# Tuning a nanobody against an IrrE-like protein

The target is an IrrE N-terminal-like domain-containing protein from Methylococcaceae, possibly a single domain of it. All structures and outcomes here are model predictions, not experimental findings.

Target sequence: MNTFILSDNGKPNHKAVEILTKYWDGVLPIDPAAIAAKMGITVIPVSSRGYSGKAYQVNNQSVIEYDQTEFLLRQRFTIAHELGHHVLSHTDNGHQFRDEANKFSFNISIPEETQANKFAAELLAPEIAIKHFVFKEKINSLTQLAELFSVSTVVMKYRLTNLGLL

Starting nanobody: DVQLVESGGGVVQPGGSLRLSCVASGYDFSTFSMGWYRQAPGKEREKVAHIFRDGTTEYADSAKGRFTISRDESKNTVYLQMNSLRPEDTAAYYCRAVIVRPFVDYWGQGTLVTVSS

Predicted complex (target, then binder):
């Protein structure tokens, strides 16, 4: 019998699934801004402030900023990444997280950034939806799946590899 | 088996109002998030509104300020109150029920709304 529980870190996977169970309407691509809004998190587009995204709290209000001048796939991943910081309690006690403007590359030497990246990928390309399309709809091309979920092929390859589907 | 039955469609003049109902049966209504979709002739089906299990709502831009989705747990029913109707609202309206884990959705048969003078 196969199990689908991640062995090394269930925390980001559990949180993404919990959130999708509550706030996802079953429409692809998954809209991370809409999900954040339903969770009471303020999502603010900004322009050219020297970072792709930012997560912080002010007066007990969780805030996400994202650079609206970047291309859409990057904006979507950035919003999901910053949501990860809030969901995983990285912004407690006034901690702020800045994501430097860096094309398709994050500094992942910091554990919180690695956790937020894993959360973002799991939120935007969740196991339950990937398995539905691979096994029920018979869609298994990396490019087709990346387009369907509106994520980069790098993110989709990461997800498929983690699920044992690649 | 889950069934969704829509009602309340009809012909109405521009500026008028209609209330659509969707009664769900065959499963625990509290597990569904519910939505309304519409399809005009020759167009893709589009989301109009969604209401989540906790009562949180979402609307398409074309519906904001004019339409209200609500749910009544005691009647296993989701409603779409449509005010200030316009000719471009003419479509078949479909109810959708969603369970995310495992992913399963269900659709009603649709109810026709015609807005014409």
């Amino acid at each position: 019998m196969n199990t689908f529980i991640l062995s090394d870190n269930g925390k980001p996977n559990h949180k993404a699934v919990e959130i999708l169970t509550k706030y996802w309407d079953g429409v692809l691509p998954i809209d991370p801004a809409a999900i954040a809004a339903k969770m009471g998190i303020t999502v603010i587009p900004v322009s050219s402030r020297g970072y792709s995204g930012k997560a912080y709290q002010v007066n007990n209000q969780s805030v996400i900023e994202y650079d609206q001048t970047e291309f859409l796939l990057r904006q979507r991943f950035t919003i999901a990444h910053e949501l990860g910081h809030h969901v995983l309690s990285h912004t407690d006690n006034g901690h702020q997280f800045r994501d430097e403007a860096n094309k398709f590359s994050f500094n992942i030497s910091i554990p919180e950034e690695t956790q937020a990246n894993k959360f973002a990928a799991e939120l935007l390309a969740p196991e339950i939806a990937i398995k539905h399309f691979v096994f029920k709809e018979k869609i298994n091309s990396l490019t087709q799946l990346a387009e369907l979920f509106s994520v980069s092929t790098v993110v989709m390859k990461y997800r498929l590899t983690n699920l044992g589907l690649l | 088996d889950v069934q969704l039955v829509e009602s309340g469609g009809g012909v109405v003049q521009p500026g008028g109002s209609l209330r659509l109902s969707c009664v769900a049966s065959g499963y625990d209504f509290s597990t569904f998030s519910m939505g309304w979709y519409r399809q005009a002739p020759g167009k893709e089906r589009e989301k109009v509104a969604h209401i989540f299990r906790d009562g949180t709502t979402e609307y398409a831009d074309s519906a904001k300020g004019r339409f209200t989705i609500s749910r009544d747990e005691s009647k296993n029913t989701v409603y779409l109150q449509m005010n200030s109707l316009r000719p471009e609202d003419t479509a078949a309206y479909y109810c959708r029920a969603v369970i995310v884990r495992p992913f399963v959705d269900y659709w009603g048969q649709g109810t026709l709304v015609t807005v014409s003078s």

Residues are numbered sequentially along each chain, without an antibody numbering scheme.

The nanobody sits over the target's Trp24–Gly26 loop and neighboring helices. Its framework residue Lys47 forms a salt bridge with target Asp25. CDR2 lies against target Tyr23, Trp24, Asp25 and Lys38, while CDR3 reaches target Leu20, Thr21, Trp24 and His132.

Each variant is built on, and compared with, the best design so far, called the template. Substitutions are always in the nanobody.

## 1. Positions 56 and 96

The first variant changes threonine 56 to tryptophan and arginine 96 to tyrosine. Thr56, in CDR2, rests against target Lys38, and Arg96, in CDR3, hydrogen-bonds to the backbone of target Asp25 and Gly26.

The pair is predicted to destabilize the complex severely, leaving no reliable pose, so the template stays. Tyrosine may fail to replace arginine's backbone bonds, or tryptophan may crowd the lysine.

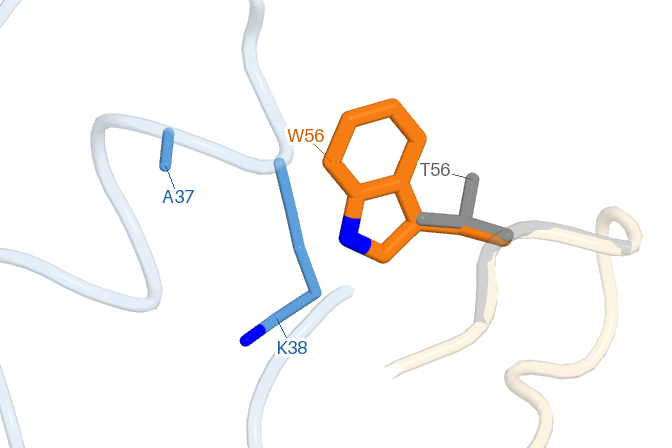
Threonine 56 to tryptophan, overlaid on the template pose near target Ala37 and Lys38, with the old side chain gray, the new one orange and target residues blue. Here and below, any dashes link polar atoms that lie close in one sampled model; the discussion ignores those that don't recur across predictions.

## 2. Positions 101 and 103

In CDR3, arginine 101 to tyrosine accompanies phenylalanine 103 to aspartate. Arg101 touches target Val17, while Phe103 lies against target Trp24, Gly26 and His132.

Strong destabilization is predicted, and neither substitution is kept. With no dependable pose, one can only infer a cause: a small, charged aspartate seems ill suited to this partly aromatic surface.

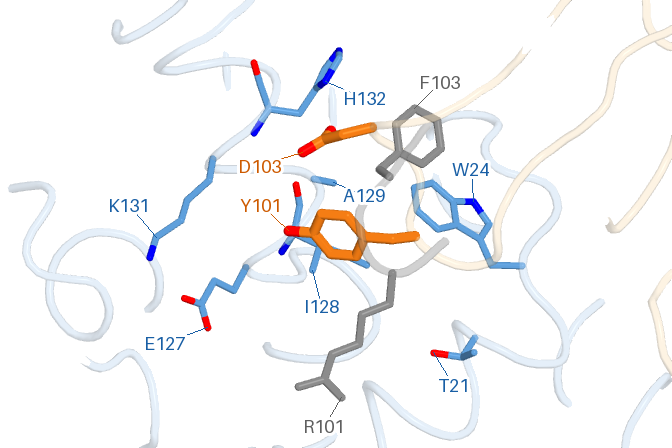
Both substitutions overlaid on the template pose, near target Thr21, Trp24, Ile128 and His132.

## 3. Positions 50, 56, 58 and 101

This variant combines histidine 50 to tyrosine, threonine 56 to serine, glutamate 58 to aspartate and arginine 101 to leucine. In CDR2, His50 contacts target Asp25, and Thr56 and Glu58 meet target Lys38, the glutamate through a salt bridge. Arg101 touches target Val17.

The set is predicted to destabilize the complex greatly and is dropped. Its placement is uncertain, but the shorter aspartate might struggle to reach the lysine.

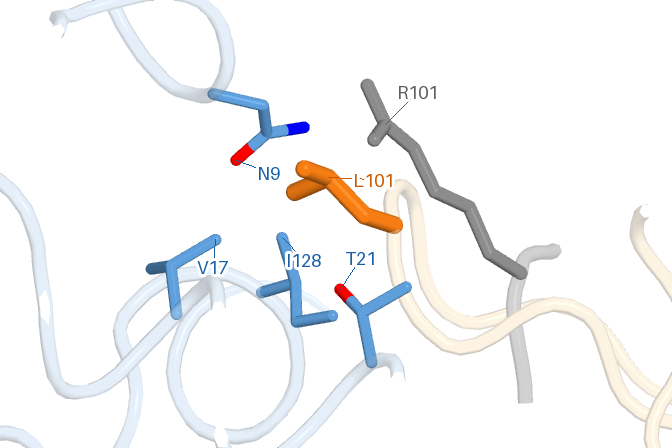
Arginine 101 to leucine, with target Val17, Thr21 and Ile128.

## 4. Positions 52, 54, 96 and 103

Here the substitutions are phenylalanine 52 to isoleucine, aspartate 54 to isoleucine, arginine 96 to histidine and phenylalanine 103 to histidine. In CDR2, Phe52 spans target Tyr23, Trp24, Asp25 and Lys38, and Asp54 grazes target Tyr23. Arg96 holds the target loop's backbone, and Phe103 meets target Trp24, Gly26 and His132.

The modelled complex is much less stable, without a clear pose, and the template stands. So many contacts change together that blame cannot be assigned.

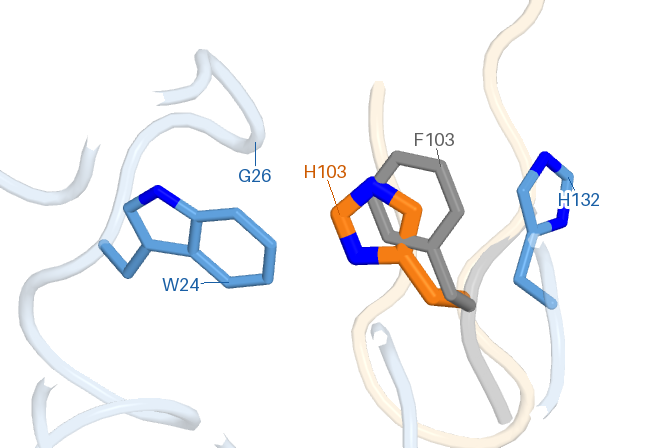
Phenylalanine 103 to histidine, overlaid on the template pose beside target Trp24, Gly26 and His132.

## 5. Positions 52 and 98

Next come phenylalanine 52 to histidine and valine 98 to asparagine. Phe52 covers target Tyr23 through Asp25, whereas Val98, in CDR3, only brushes target Asp25 and Gly26.

Together they are predicted to destabilize the complex sharply, and both are discarded. No trustworthy pose emerges. Histidine's smaller, more polar ring may cover the loop less well.

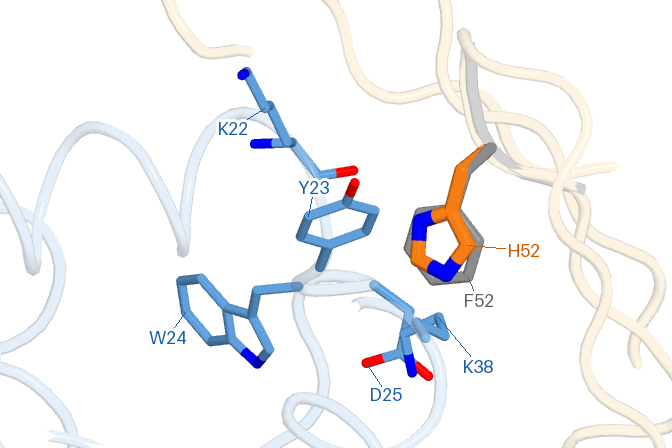
Phenylalanine 52 to histidine, overlaid on the template pose near target Tyr23, Trp24 and Lys38.

## 6. Positions 100 and 101

Valine 100 to isoleucine is paired with arginine 101 to glutamine. Val100, in CDR3, nestles against target Leu20, Thr21 and Trp24, and Arg101 contacts target Val17.

This variant is predicted to stabilize the complex and becomes the template. Ile100 keeps valine's partners, while Gln101 lightly touches target Val17, Thr21 and Ile128. Isoleucine adds a carbon while preserving the branch next to the backbone, so it may fill this largely hydrophobic patch better, though glutamine could also contribute.

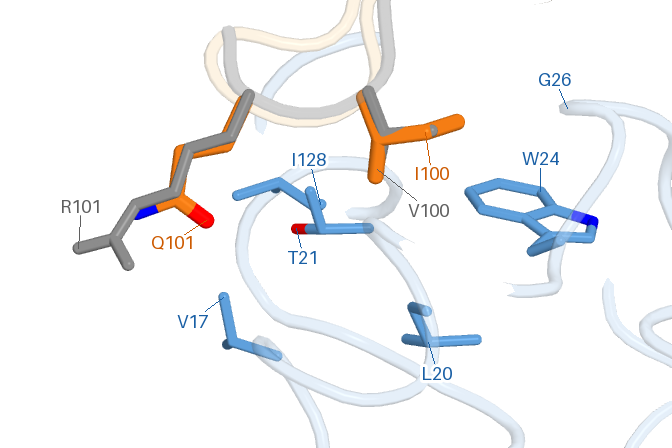
Valine 100 to isoleucine and arginine 101 to glutamine, with target Val17, Leu20, Thr21 and Trp24.

## 7. Positions 31, 52, 53 and 58

The variant carries threonine 31 to alanine, phenylalanine 52 to tyrosine, arginine 53 to valine and glutamate 58 to aspartate. Thr31, in CDR1, has no lasting target contact, and Arg53, in CDR2, skims target Thr21. Phe52 covers the target loop, and Glu58 pairs with target Lys38.

The prediction is heavy destabilization with no settled pose, so nothing carries forward. As in variant 3, a shortened acid at position 58 is one possible cause.

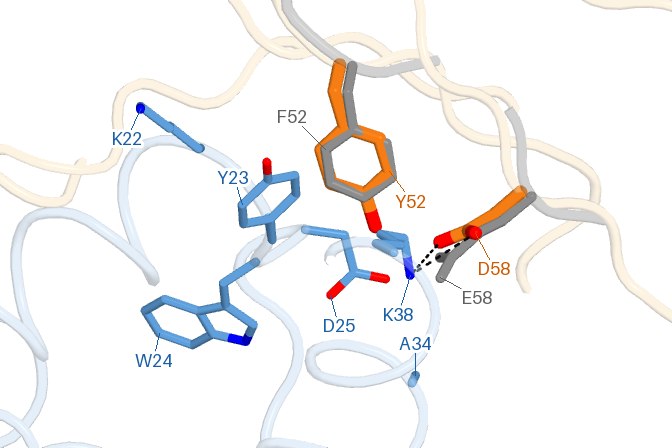
Phenylalanine 52 to tyrosine and glutamate 58 to aspartate, with target Tyr23, Asp25 and Lys38.

## 8. Positions 53 and 103

Arginine 53 to histidine joins phenylalanine 103 to arginine. Arg53 scarcely reaches target Thr21, while Phe103 now contacts target Ile128 as well as Trp24, Gly26 and His132.

These are predicted to destabilize the complex markedly and are set aside. The pose is unresolved, but a flexible cation is probably a poor replacement for a ring on this mostly nonpolar patch.

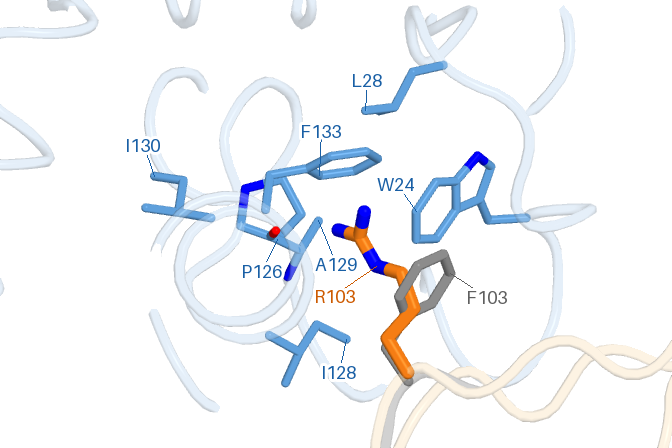
Phenylalanine 103 to arginine, overlaid on the template pose near target Trp24, Ile128 and Phe133.

## 9. Positions 58, 96, 100 and 103

This variant introduces glutamate 58 to proline, arginine 96 to isoleucine, isoleucine 100 to glutamate and phenylalanine 103 to leucine. Glu58 pairs with target Lys38, Arg96 binds the target loop's backbone, and Ile100 and Phe103 both touch target Trp24.

A large predicted loss of stability leaves the template unchanged. No credible pose remains, plausibly because polar anchors vanish just as a charge enters the hydrophobic patch.

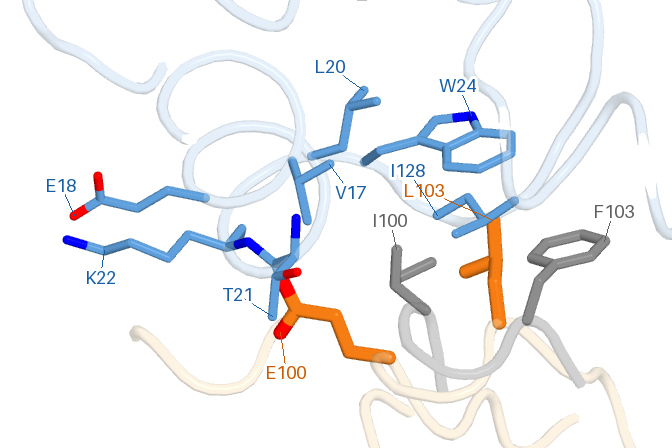
Isoleucine 100 to glutamate and phenylalanine 103 to leucine, overlaid on the template pose near target Leu20, Trp24 and Ile128.

## 10. Positions 50, 52, 56 and 101

The substitutions are histidine 50 to arginine, phenylalanine 52 to tryptophan, threonine 56 to glutamate and glutamine 101 to methionine. His50 and Phe52 contact target Asp25, Thr56 meets target Lys38, and Gln101 grazes target Val17, Thr21 and Ile128.

The combination is predicted to destabilize the complex badly and is not retained. Although the new charges look complementary to the target's, the model finds no convincing pose. The larger side chains may crowd the loop.

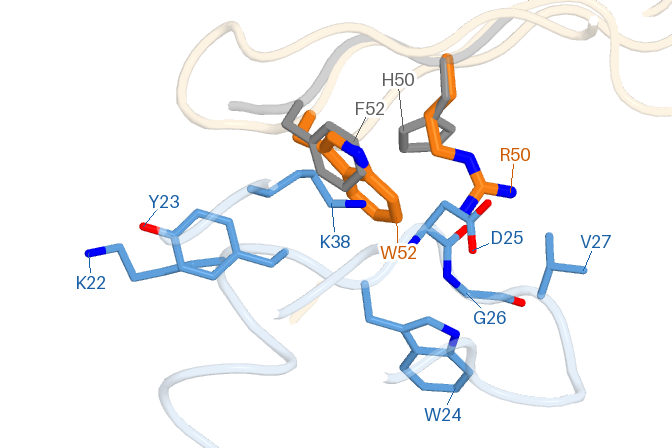
Histidine 50 to arginine and phenylalanine 52 to tryptophan, overlaid on the template pose near target Tyr23, Asp25 and Lys38.

## 11. Positions 52 and 100

Phenylalanine 52 to isoleucine comes with isoleucine 100 to methionine. Both original residues touch target Trp24, with Phe52 extending to target Lys38 and Ile100 to target Leu20.

Predicted stability falls steeply, the pose becomes uncertain, and the template stays. Both replacements are hydrophobic, which suggests that shape also matters.

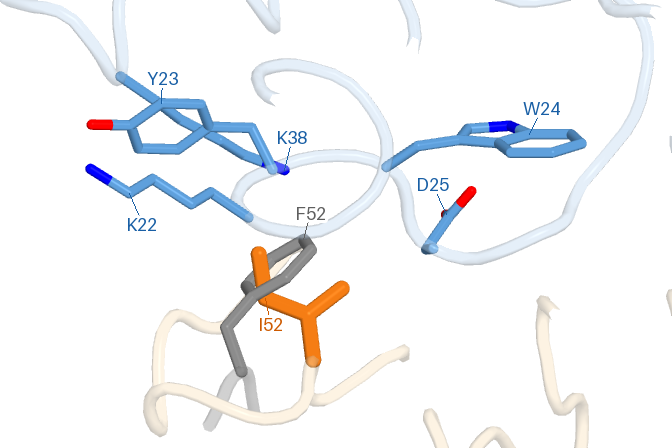
Phenylalanine 52 to isoleucine, with target Tyr23, Trp24, Asp25 and Lys38.

## 12. Positions 56 and 100

This pair is threonine 56 to valine and isoleucine 100 to leucine. Thr56 leans on target Lys38, and Ile100 on target Leu20, Thr21 and Trp24.

Conservative as they look, they are predicted to destabilize the complex drastically and are dropped. There is no firm pose to inspect, but leucine branches farther from the backbone and may fit the patch poorly.

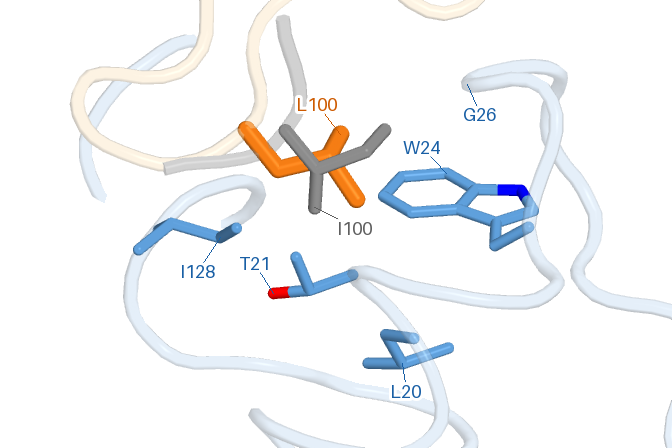
Isoleucine 100 to leucine, with target Leu20, Thr21 and Trp24.

## 13. Positions 52 and 98

Phenylalanine 52 to isoleucine returns, now with valine 98 to phenylalanine. Phe52 lies across the target loop, and Val98 sits at the edge of target Asp25 and Gly26.

The model predicts major destabilization and cannot place the nanobody reliably, so the template holds. Losing the ring at position 52 is a recurring suspect, though Phe98 may also be too bulky.

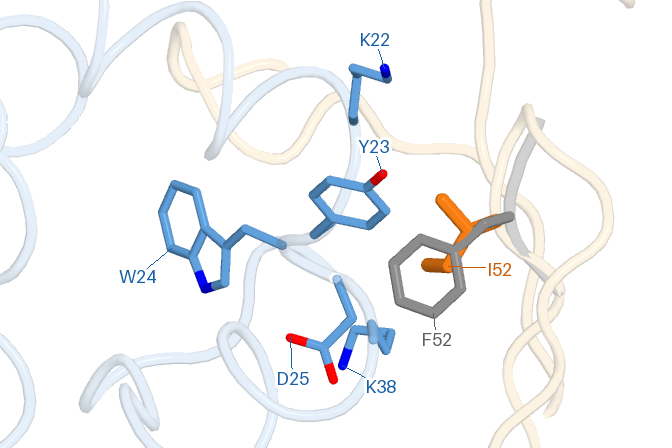
Phenylalanine 52 to isoleucine, overlaid on the template pose near target Tyr23, Trp24 and Asp25.

## 14. Positions 52 and 56

Phenylalanine 52 to tyrosine is combined with threonine 56 to valine. Both original residues contact target Lys38, and Phe52 also covers target Tyr23 through Asp25.

The pair is predicted to stabilize the complex, giving a new template. Tyr52 retains the ring's contacts and adds a hydrogen bond to target Lys38, against which Val56 still rests. Asp54 now packs against and hydrogen-bonds to target Tyr23, and Phe103 reaches target Ala129, while Arg96 loses its bond to target Gly26.

Tyrosine probably preserves a useful shape, and valine may suit the lysine's hydrocarbon stem. Their acceptance here casts suspicion on the other substitutions in variants 7 and 12.

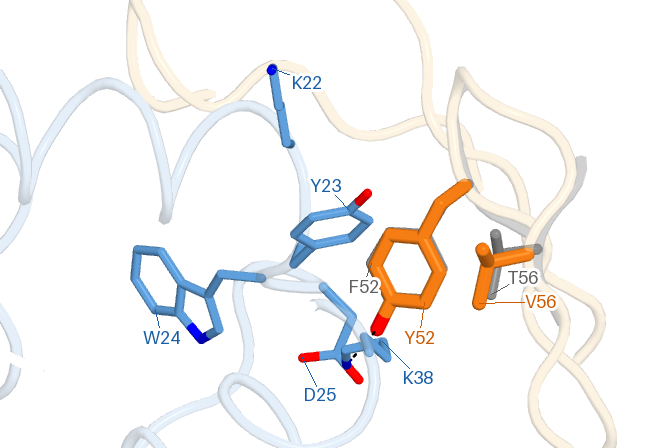
Phenylalanine 52 to tyrosine and threonine 56 to valine, with target Tyr23, Trp24, Asp25 and Lys38.

## 15. Positions 53, 54, 102 and 105

This variant makes arginine 53 to valine, aspartate 54 to serine, proline 102 to leucine and aspartate 105 to glutamate. Arg53 skims target Thr21, and Asp54 bonds to target Tyr23. Pro102 and Asp105, in CDR3, make no persistent target contact.

These substitutions are predicted to stabilize the complex, and all are kept. Val53 packs against target Lys22. Ser54 contacts target Lys22 and Tyr23 and hydrogen-bonds to the Lys22 backbone, including through its own backbone. Leu102 grazes target Ile128, while Glu105 makes no steady contact.

Elsewhere, Ser33 bonds to the target Trp24 backbone, Ile100 reaches target Asp25, and Phe103 trades target Gly26 for Phe133. Tyr52 loses its hydrogen bond to target Lys38, and Glu58 its packing there. Smaller side chains may let CDR2 settle closer, but no single substitution can be credited.

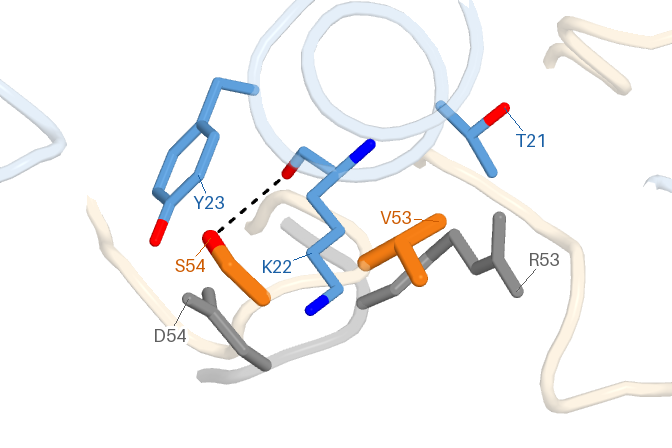
Arginine 53 to valine and aspartate 54 to serine beside target Thr21, Lys22 and Tyr23, with the previous nanobody overlaid on the new pose.

## The resulting design

The best design combines variants 6, 14 and 15. Its complex is predicted to be far more stable than the starting one, with a confidently modelled interface.

Final nanobody: DVQLVESGGGVVQPGGSLRLSCVASGYDFSTFSMGWYRQAPGKEREKVAHIYVSGVTEYADSAKGRFTISRDESKNTVYLQMNSLRPEDTAAYYCRAVIIQLFVEYWGQGTLVTVSS

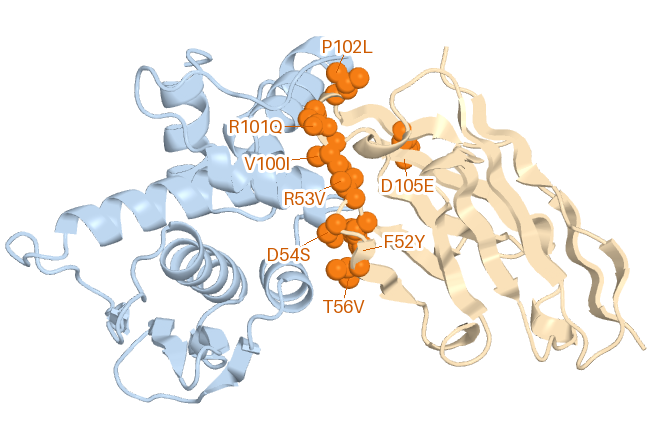
The final complex, with the target pale blue, the nanobody pale orange and side chains that differ from the start as orange spheres.

## What this target wants

The predictions favor nonpolar packing around target Trp24. That means a phenylalanine-like ring at nanobody position 52, with tyrosine in the best design, isoleucine at 100 against target Leu20 and Thr21, and phenylalanine at 103 against the target's Ile128–Phe133 helix.

They also favor keeping the polar anchors: Lys47 and Arg96 toward target Asp25, Glu58 toward target Lys38, and Ser33 toward the target Trp24 backbone. Compact residues at 53, 54 and 56 appear to suit target Lys22, Tyr23 and Lys38.

The predictions argue against replacing Arg96, Glu58 or Phe103, losing the six-membered ring at 52, placing bulky residues at 50 or 56, or giving up the valine-like branching at 100. Because every variant changes several residues, each of these preferences remains an inference.